# A helical minibinder on Campylobacter phosphoribosyltransferase

The surface that this binder covers on the Campylobacter phosphoribosyltransferase has two parts: a helical face rich in aromatic side chains and, beside it, the exposed edge of a β-strand. Charged residues line the rim.

Target sequence: MKLFYTYDEFESDARALAKSLKNEGFDAIIGVARGGFFLAARLAYLLGIRELRSVSVTQYKGSEQGSVNICSLPQITEAKKVLVCDDICDSGACLSALMSELRQSSSSEFGSATLFYKSTAIFKPDFYAKQALGWIVFPWEVDALGEEF

Starting binder, 64 residues: SFDEFVQILLNGLGDLPEEEFDDMTRLLVYLYRLVLRYTGVSEEDIDATVERLEEMIEEFKASQ

Predicted starting complex, target first:
């Protein structure tokens, strides 16, 4: 069953996440393209964080090992505590691998936040707005021509 | 300011490969139009604001 996630819901959930995050001391945010960047950008604005970065993560089709390819891992040079954002933590494989890579490549402290979390995921984000109860269609999954994906 | 925040967004998207950057900026423009319409901004004011955003995207690309 497809559940269409509205911009109003996104705004409300982003503000709730920002409230939970405001005293955590994050000084940089990384968004997982595509939708994780829009969450990261909104949180950066709400929290007054000026270091906003992005990363591309793909999962190999049909991989029995759950192989994950992390493209364009940003270099974190000055930030002490970095928030990693994605739109949904579904299986948890991509977010788990990304968190591991960042922790191996940087002495920064890393936390994670998503809009949605599935309880069946192998990795639980530190912060999430809602549990996913179906297939979520995000506002950014429809392009300017009205085509999905 | 608007310009300052857009620059932060574009700097952040600059980490991505060119094809993904282009996809993300196209989505950014689309989503921005949607938000402006939702808040009741006139079509004329939407067009002007989006034109400014598109100019900033092109300036950013030219500087890379």
């Amino acid at each position: 069953m497809k559940l269409f996630y509205t911009y109003d819901e996104f705004e409300s959930d982003a503000r709730a996440l920002a409230k939970s995050l405001k005293n955590e001391g994050f000084d940089a945010i990384i968004g997982v393209a595509r939708g994780g960047f829009f969450l990261a950008a909104r949180l950066a604005y709400l929290l007054g964080i000026r270091e906003l970065r992005s990363v591309s993560v793909t999962q190999y089709k049909g991989s029995e090992q759950g192989s994950v390819n992390i493209c364009s891992l940003p270099q974190i040079t000055e930030a002490k505590k970095v928030l990693v954002c994605d739109d949904i933590c579904d299986s948890g494989a991509c977010l788990s691998a990304l968190m591991s890579e960042l922790r191996q490549s940087s002495s920064s402290e890393f936390g994670s936040a998503t809009l949605f979390y599935k309880s069946t995921a192998i990795f639980k984000p530190d912060f999430y707005a809602k549990q996913a109860l179906g297939w979520i269609v995000f506002p950014w999954e429809v392009d300017a021509l009205g085509e999905e994906f | 300011s608007f310009d300052e925040f857009v620059q932060i967004l574009l700097n952040g998207l600059g980490d991505l490969p060119e094809e993904e950057f282009d996809d993300m900026t196209r989505l950014l423009v689309y989503l921005y139009r949607l938000v402006l319409r939702y808040t009741g901004v006139s079509e004329e004011d939407i067009d002007a604001t989006v034109e400014r955003l598109e100019e900033m995207i092109e300036e950013f690309k030219a500087s890379q």

The binder's first helix runs along the target strand at Leu52, Arg53 and Ser54 and rests on target Phe37. Its second helix crosses target Phe38 and Trp140 and continues toward Tyr7. All structures and outcomes here are computed rather than measured, with effects on binding judged from models of the complex.

Each mutant is made from, and compared with, the working design, meaning the best sequence so far. Mutations are always in the binder.

1. Phe5Trp + Gly12His is worth a look, because it is predicted to impair binding severely. In the starting binder, Phe5 lies against target Tyr45, and the backbone of Gly12 hydrogen-bonds to target Ser54. The mutant cannot be placed reliably on the target, so its contacts are unknown. A histidine may be too large where the two backbones come so close, although the tryptophan could also contribute. Neither mutation is kept.

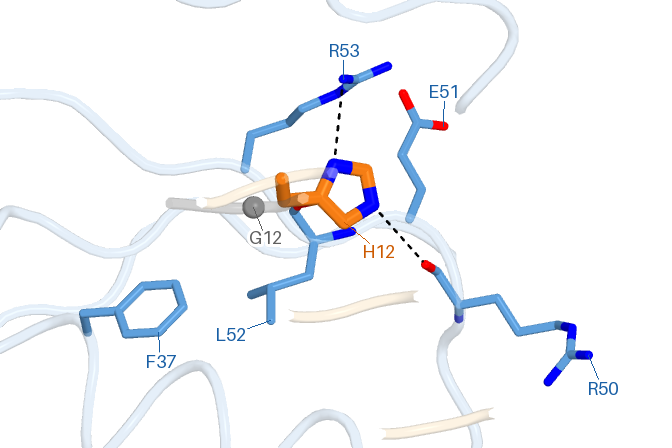
Gly12His near target Phe37, Arg50, Glu51, Leu52 and Arg53, with the old residue in gray, the new side chain in orange and the target's residues in blue. Dashes in these pictures mark polar contacts in a single prediction; the text goes by what most predictions agree on, which may be fewer bonds.

2. As a result of Asp22Glu + Val29Leu, predicted affinity is neither gained nor lost. Both positions lie in the second helix, and neither makes lasting contact with the target before or after. Conservative changes away from the interface apparently have little to act on, and the starting sequence remains the working design.

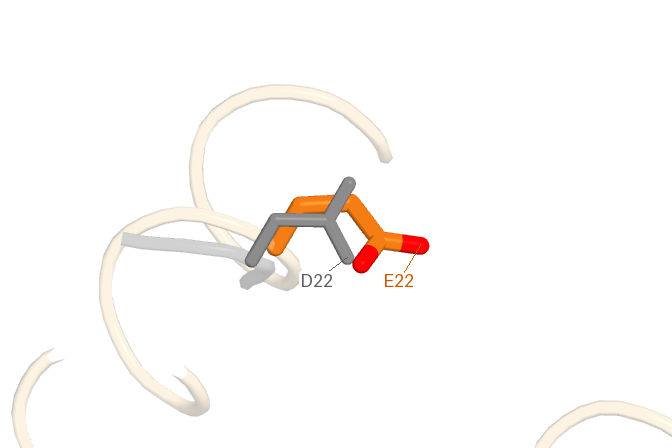
Asp22Glu, with no target residue near enough to be drawn.

3. What Gly12Ala + Asp15Glu does to modelled binding is essentially nothing. Ala12 retains a backbone hydrogen bond to target Ser54 and now touches Phe37, Leu52 and Arg53. Glu15 preserves the aspartate's salt bridge to target Arg53 and its hydrogen bond to the Ser54 backbone, while its own backbone bonds to Ser72. The contacts do not explain why these additions bring no benefit, and the pair is set aside.

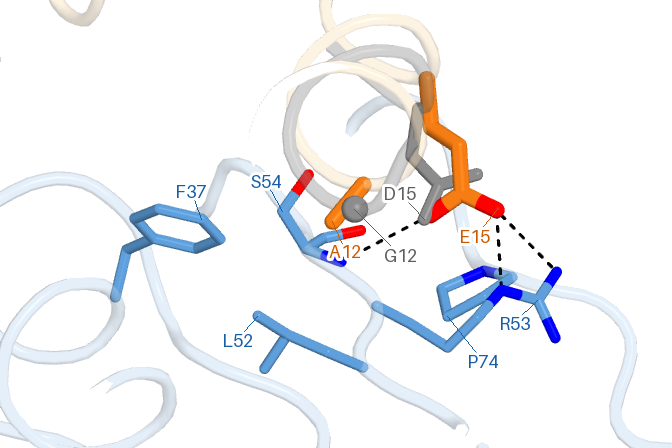
Asp15Glu and Gly12Ala beside target Phe37, Leu52, Arg53, Ser54 and Pro74.

4. Asp15Ser + Leu28Ile deserves attention, because it weakens predicted binding. Ser15 still hydrogen-bonds to the backbone of target Ser54 but gives up the packing and salt bridge with Arg53. Ile28 settles against target Phe38, which the leucine only grazes. The lost charge pair may be the cost, or the β-branched isoleucine may suit the helix less well; this mutant cannot separate the two. The working design is unchanged.

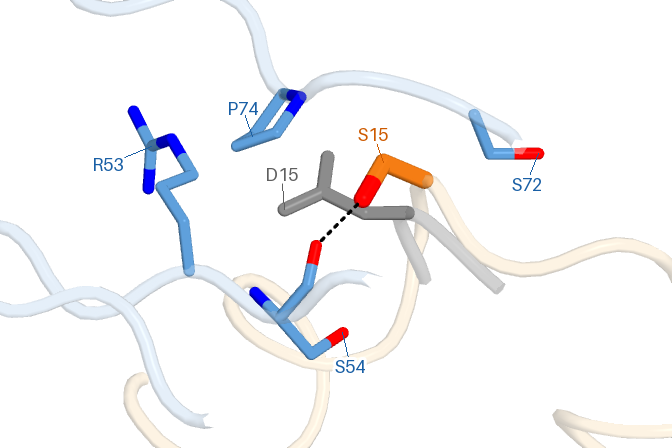
Asp15Ser with target Arg53, Ser54, Ser72 and Pro74.

5. With Asp15Glu + Tyr30Arg + Val35Gln, predicted affinity is gained. Glu15 holds only the salt bridge to target Arg53. Where Tyr30 simply rests on target Asp143, Arg30 also reaches Phe149 and hydrogen-bonds to the backbone of Val142. Gln35 keeps the valine's contact with target Tyr7 and adds a hydrogen bond to it. Nearby, binder Leu34 and Tyr38 close on target Tyr7, and binder Leu28 on target Phe38. Long polar side chains seem to suit this rim, since they can both pack and hydrogen-bond, though no one mutation can take the credit. All three enter the working design.

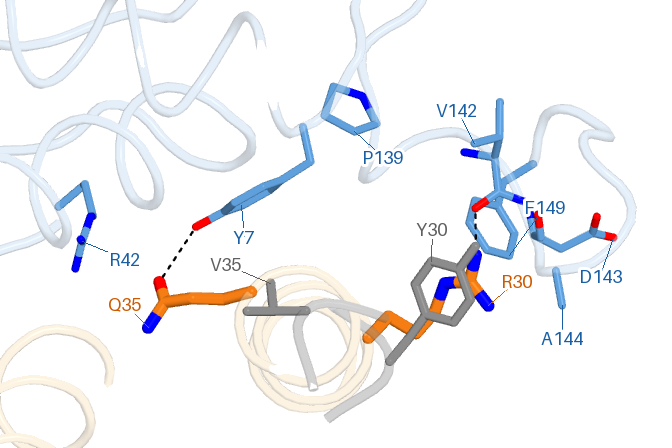
Tyr30Arg and Val35Gln among target Tyr7, Arg42, Pro139, Val142, Asp143, Ala144 and Phe149.

6. The effect of Ile8Glu + Glu15Tyr on computed binding is to reduce it sharply. Ile8 lies against target Arg50 and Leu52, whereas Glu8 merely brushes Arg50. Tyr15 exchanges the salt bridge with target Arg53 for a hydrogen bond, contacts Arg53 and Pro74, and bonds through its backbone to Ser72. Putting a charge where a hydrocarbon covers target Leu52 is a plausible cause, though the tyrosine may share the blame. Both are dropped.

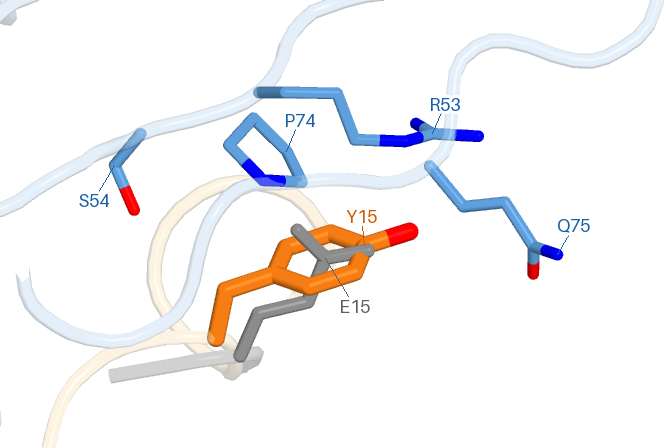
Glu15Tyr with target Arg53, Ser54, Pro74 and Gln75.

7. Leu9Ile + Leu34Lys merits a look, because it impairs binding in the model. Leu9 spans target Phe37 and Ala41, but its isomer reaches only Phe37. Lys34 forms a salt bridge with target Asp143 while abandoning the leucine's contacts with Tyr7 and Pro139, and binder Tyr38 also leaves Tyr7. Although binder Leu27 picks up target Asp143 and Ala144, the new interactions apparently do not repay the lost nonpolar packing. Both leucines stay.

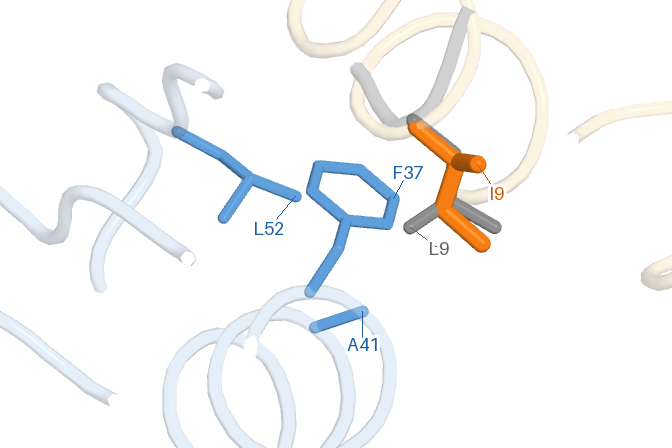
Leu9Ile facing target Phe37, Ala41 and Leu52.

8. As a result of Leu28Val + Leu31Lys, predicted affinity falls. Val28 still meets target Phe38. Leu31 sits among target Tyr7, Phe38 and Trp140, and the lysine loses Trp140. Binder Gln35 also parts from target Tyr7, and contacts around the first helix shift. An aromatic pocket is probably a costly place to bury a lysine's charge, although the smaller valine may matter too. The mutant is not carried forward.

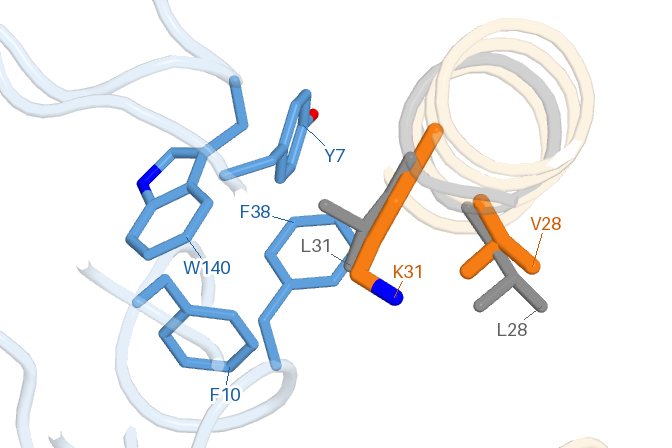
Leu31Lys and Leu28Val with target Tyr7, Phe10, Phe38 and Trp140.

9. What Ile8Met + Arg30Leu does to predicted binding is reduce it greatly. Met8 touches target Arg50 and Leu52, as the isoleucine does. Leu30 contacts target Ala144 and Phe149, but it leaves Asp143, and its side chain cannot donate the arginine's hydrogen bond to the Val142 backbone. The visible losses point to position 30, without excluding a poorer fit of the flexible methionine. Ile8 and Arg30 are retained.

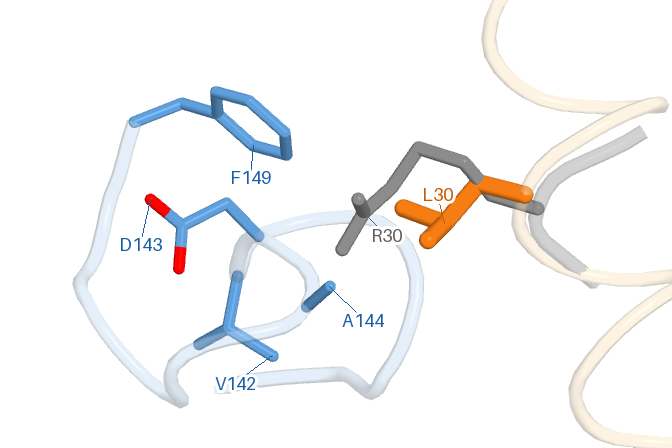
Arg30Leu beside target Val142, Asp143, Ala144 and Phe149.

10. Phe5Pro + Gly12Ala + Leu34Gln is worth examining, because it is expected to weaken binding. Pro5 loses the ring's contact with target Tyr45. Gln34 only skims target Pro139, Val142 and Asp143, where the leucine sits on Tyr7 and Pro139. Ala12 again meets target Phe37, Leu52 and Arg53, and binder Glu15 adds contacts with Arg53 and Ser54. The loss of hydrophobic packing on both helices probably outweighs anything the alanine offers, and the working design stands.

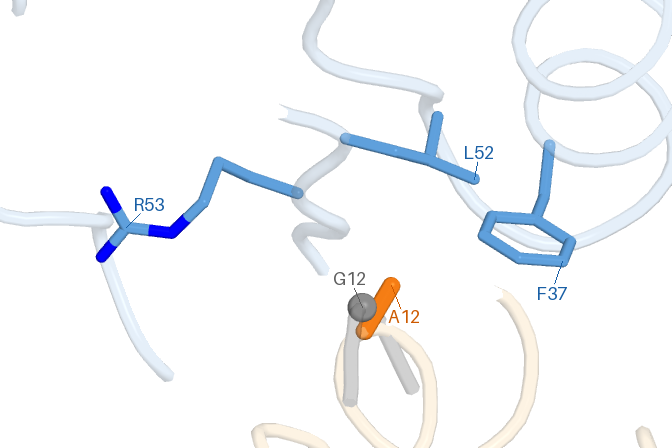
Gly12Ala with target Phe37, Leu52 and Arg53.

11. With Gly12Ala alone, predicted affinity rises. The backbone remains hydrogen-bonded to target Ser54, though no longer to its backbone, and the alanine fits against Phe37, Leu52 and Arg53. Binder Glu15 gains packing with target Arg53 and a hydrogen bond to the Ser54 backbone. The methyl group plausibly fills a small gap, and alanine also favors a helix more than glycine does. The neutral result of mutant 3 suggests that the benefit depends on the rest of the sequence. Ala12 joins the working design.

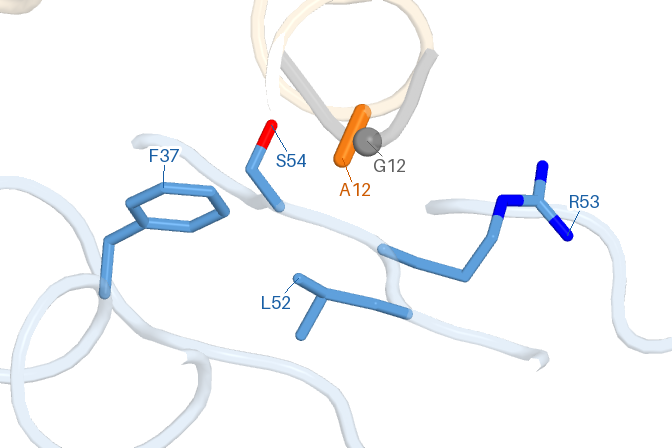
Gly12Ala against target Phe37, Leu52, Arg53 and Ser54.

12. The effect of Glu15Ser on modelled binding is essentially nil. The glutamate's salt bridge and packing with target Arg53 disappear, as does its hydrogen bond to Ser54, and the serine makes only a backbone hydrogen bond to Ser72. Exposed salt bridges often contribute little because water competes for both charges. This one seems dispensable here, which cautions against blaming the result of mutant 4 on its serine alone. Glu15 stays.

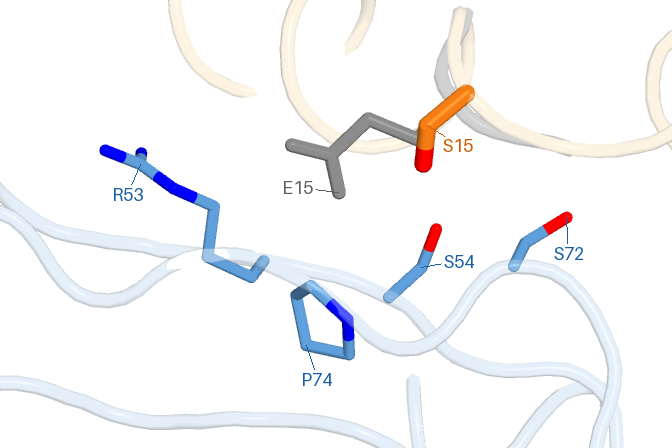
Glu15Ser near target Arg53, Ser54, Ser72 and Pro74.

13. Leu13Val + Leu27Tyr + Gln35Leu deserves a look, because it is computed to impair binding heavily. Val13 still touches target Phe37, with a shorter side chain. Tyr27 keeps target Phe38, leaves Phe149, and meets Trp140 and Arg34, hydrogen-bonding to the latter. Leu35 stays on target Tyr7 without the glutamine's hydrogen bond. The contacts do not readily explain so large a loss, though crowding by the tyrosine or a looser fit of the valine is possible. None of the three is kept.

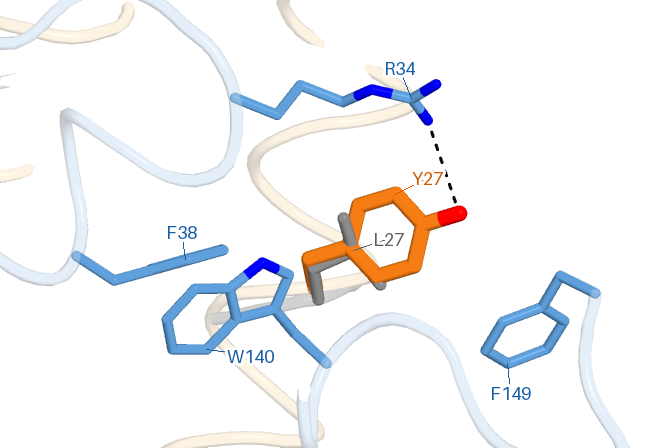
Leu27Tyr among target Arg34, Phe38, Trp140 and Phe149.

14. As a result of Ile8Tyr + Tyr38Lys, affinity is predicted to decline. Tyr8 maintains contact with target Arg50 and Leu52 and hydrogen-bonds to the Ile49 backbone. However, binder Phe5, Leu9 and Glu15 lose their respective holds on target Tyr45, Ala41 and Ser54, as if the larger ring displaced the helix. Lys38 replaces the tyrosine's broad contact with target Tyr7, Asp8 and Glu11 by a salt bridge to Asp8. Either change could be responsible, and both are discarded.

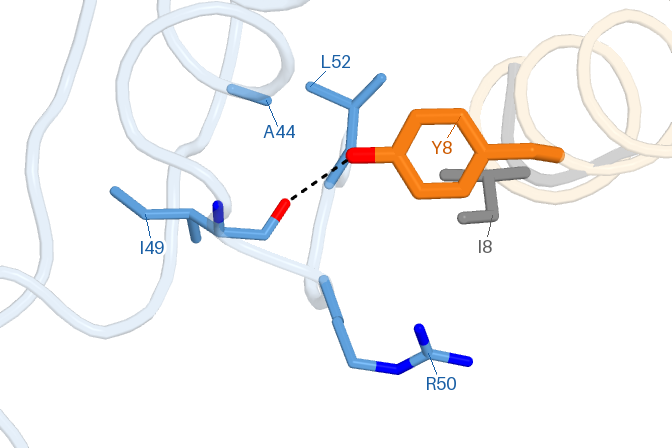
Ile8Tyr with target Ala44, Ile49, Arg50 and Leu52.

15. What Leu27Gln does to predicted binding is next to nothing. Glutamine lies against target Phe38 and Phe149 just as leucine does, while binder Leu16 gains contact with target Ala33 and binder Gln35 with target Arg42. The position appears to accept a polar group on a side chain of similar size, perhaps because it is partly exposed to water. Leu27 remains.

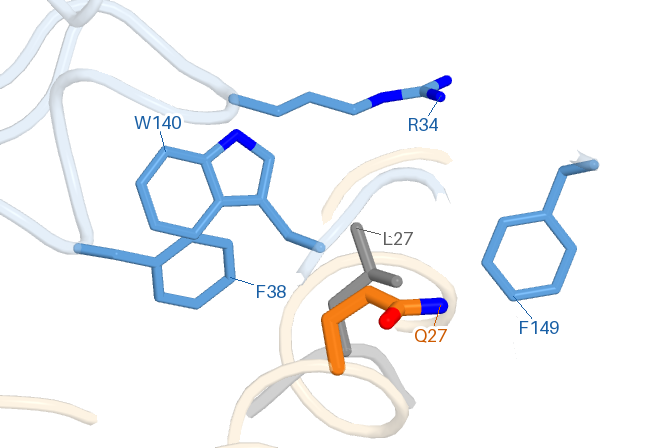
Leu27Gln beside target Arg34, Phe38, Trp140 and Phe149.

16. Leu31Phe + Thr39Phe is worth a look, because it is predicted to improve binding. Phe31 keeps the leucine's contacts with target Tyr7, Phe38 and Trp140 and extends to Phe10. Phe39 rests on target Glu11, whereas the threonine has no lasting partner. A ring probably fills the aromatic pocket more completely, but the added coverage at position 39 may also count, and neither is tested alone. Both enter the working design.

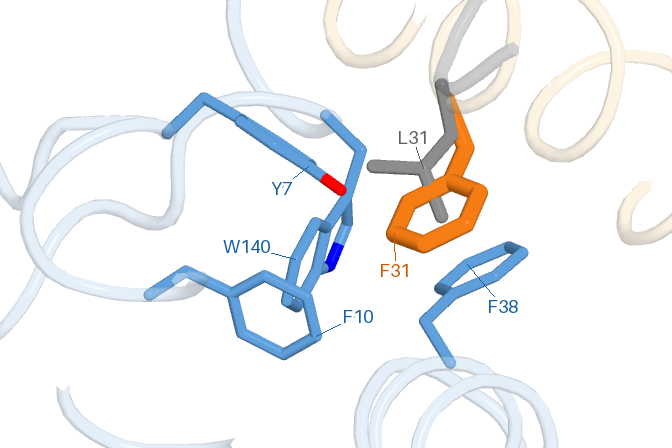
Leu31Phe among target Tyr7, Phe10, Phe38 and Trp140.

17. With Asp23Glu + Gln35Met, computed affinity is neither gained nor lost. Glu23 preserves the salt bridge to target Arg34 and adds packing against it. Met35 forfeits the hydrogen bond to target Tyr7 but lies against both Tyr7 and Arg42. That bond therefore seems replaceable, possibly because the extra packing compensates. The working design is unchanged.

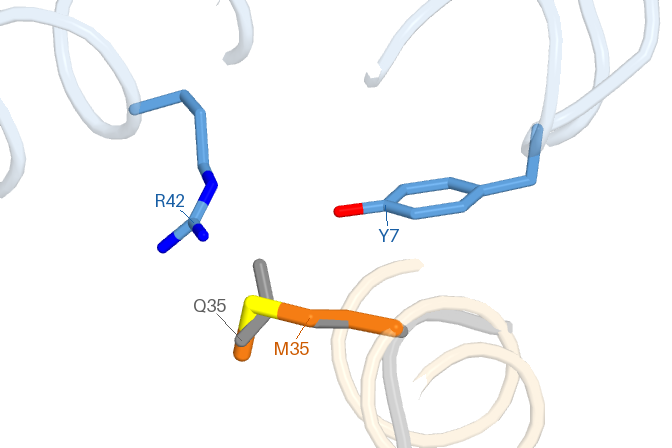
Gln35Met with target Tyr7 and Arg42.

The best design of the series is mutant 16, which carries Gly12Ala + Asp15Glu + Tyr30Arg + Leu31Phe + Val35Gln + Thr39Phe. It is predicted to bind far better than the starting sequence, and its interface is modelled with confidence.

Final sequence: SFDEFVQILLNALGELPEEEFDDMTRLLVRFYRLQLRYFGVSEEDIDATVERLEEMIEEFKASQ

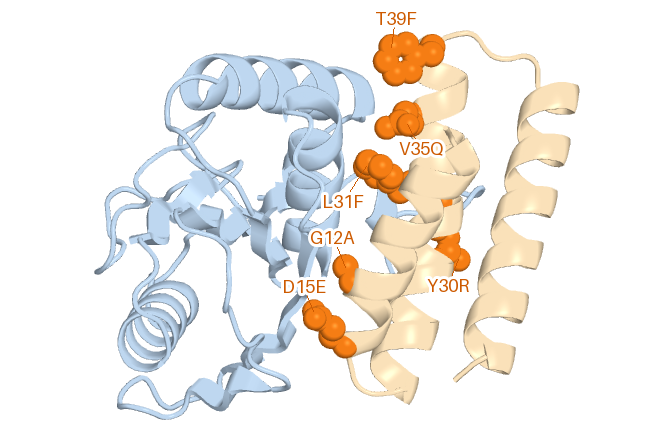
The whole final complex, with the target in pale blue, the binder in pale orange and the side chains that differ from the start as orange spheres.

Along the target's strand and the neighboring helix, the predictions favor a close, mostly hydrophobic fit. Binder position 12 is best small, with alanine nestled beside target Phe37 and Leu52. Around it, binder Phe5 covers target Tyr45, Ile8 covers Arg50 and Leu52, and Leu9 and Leu13 cover Phe37.

On the aromatic face, the favored design places binder Met24 and Leu28 on target Phe38, and Phe31 in the pocket of target Tyr7, Phe10, Phe38 and Trp140. Binder Leu34, Tyr38 and Phe39 spread bulky side chains over target Tyr7 and Glu11, and at position 30 a long hydrogen-bond donor such as arginine appears preferable to leucine. There is more latitude at binder positions 15 (glutamate or serine), 23 (either acid), 27 (leucine or glutamine) and 35 (glutamine or methionine).

The predictions argue against bulky rings at binder positions 8, 12 and 27, charges at 8 and 31, β-branched replacements for the interface leucines, and trading packing for a salt bridge at 34 or 38. Each of these warnings rests on mutants with more than one change, so the general preference for preserving snug nonpolar contact is firmer than any single one of them.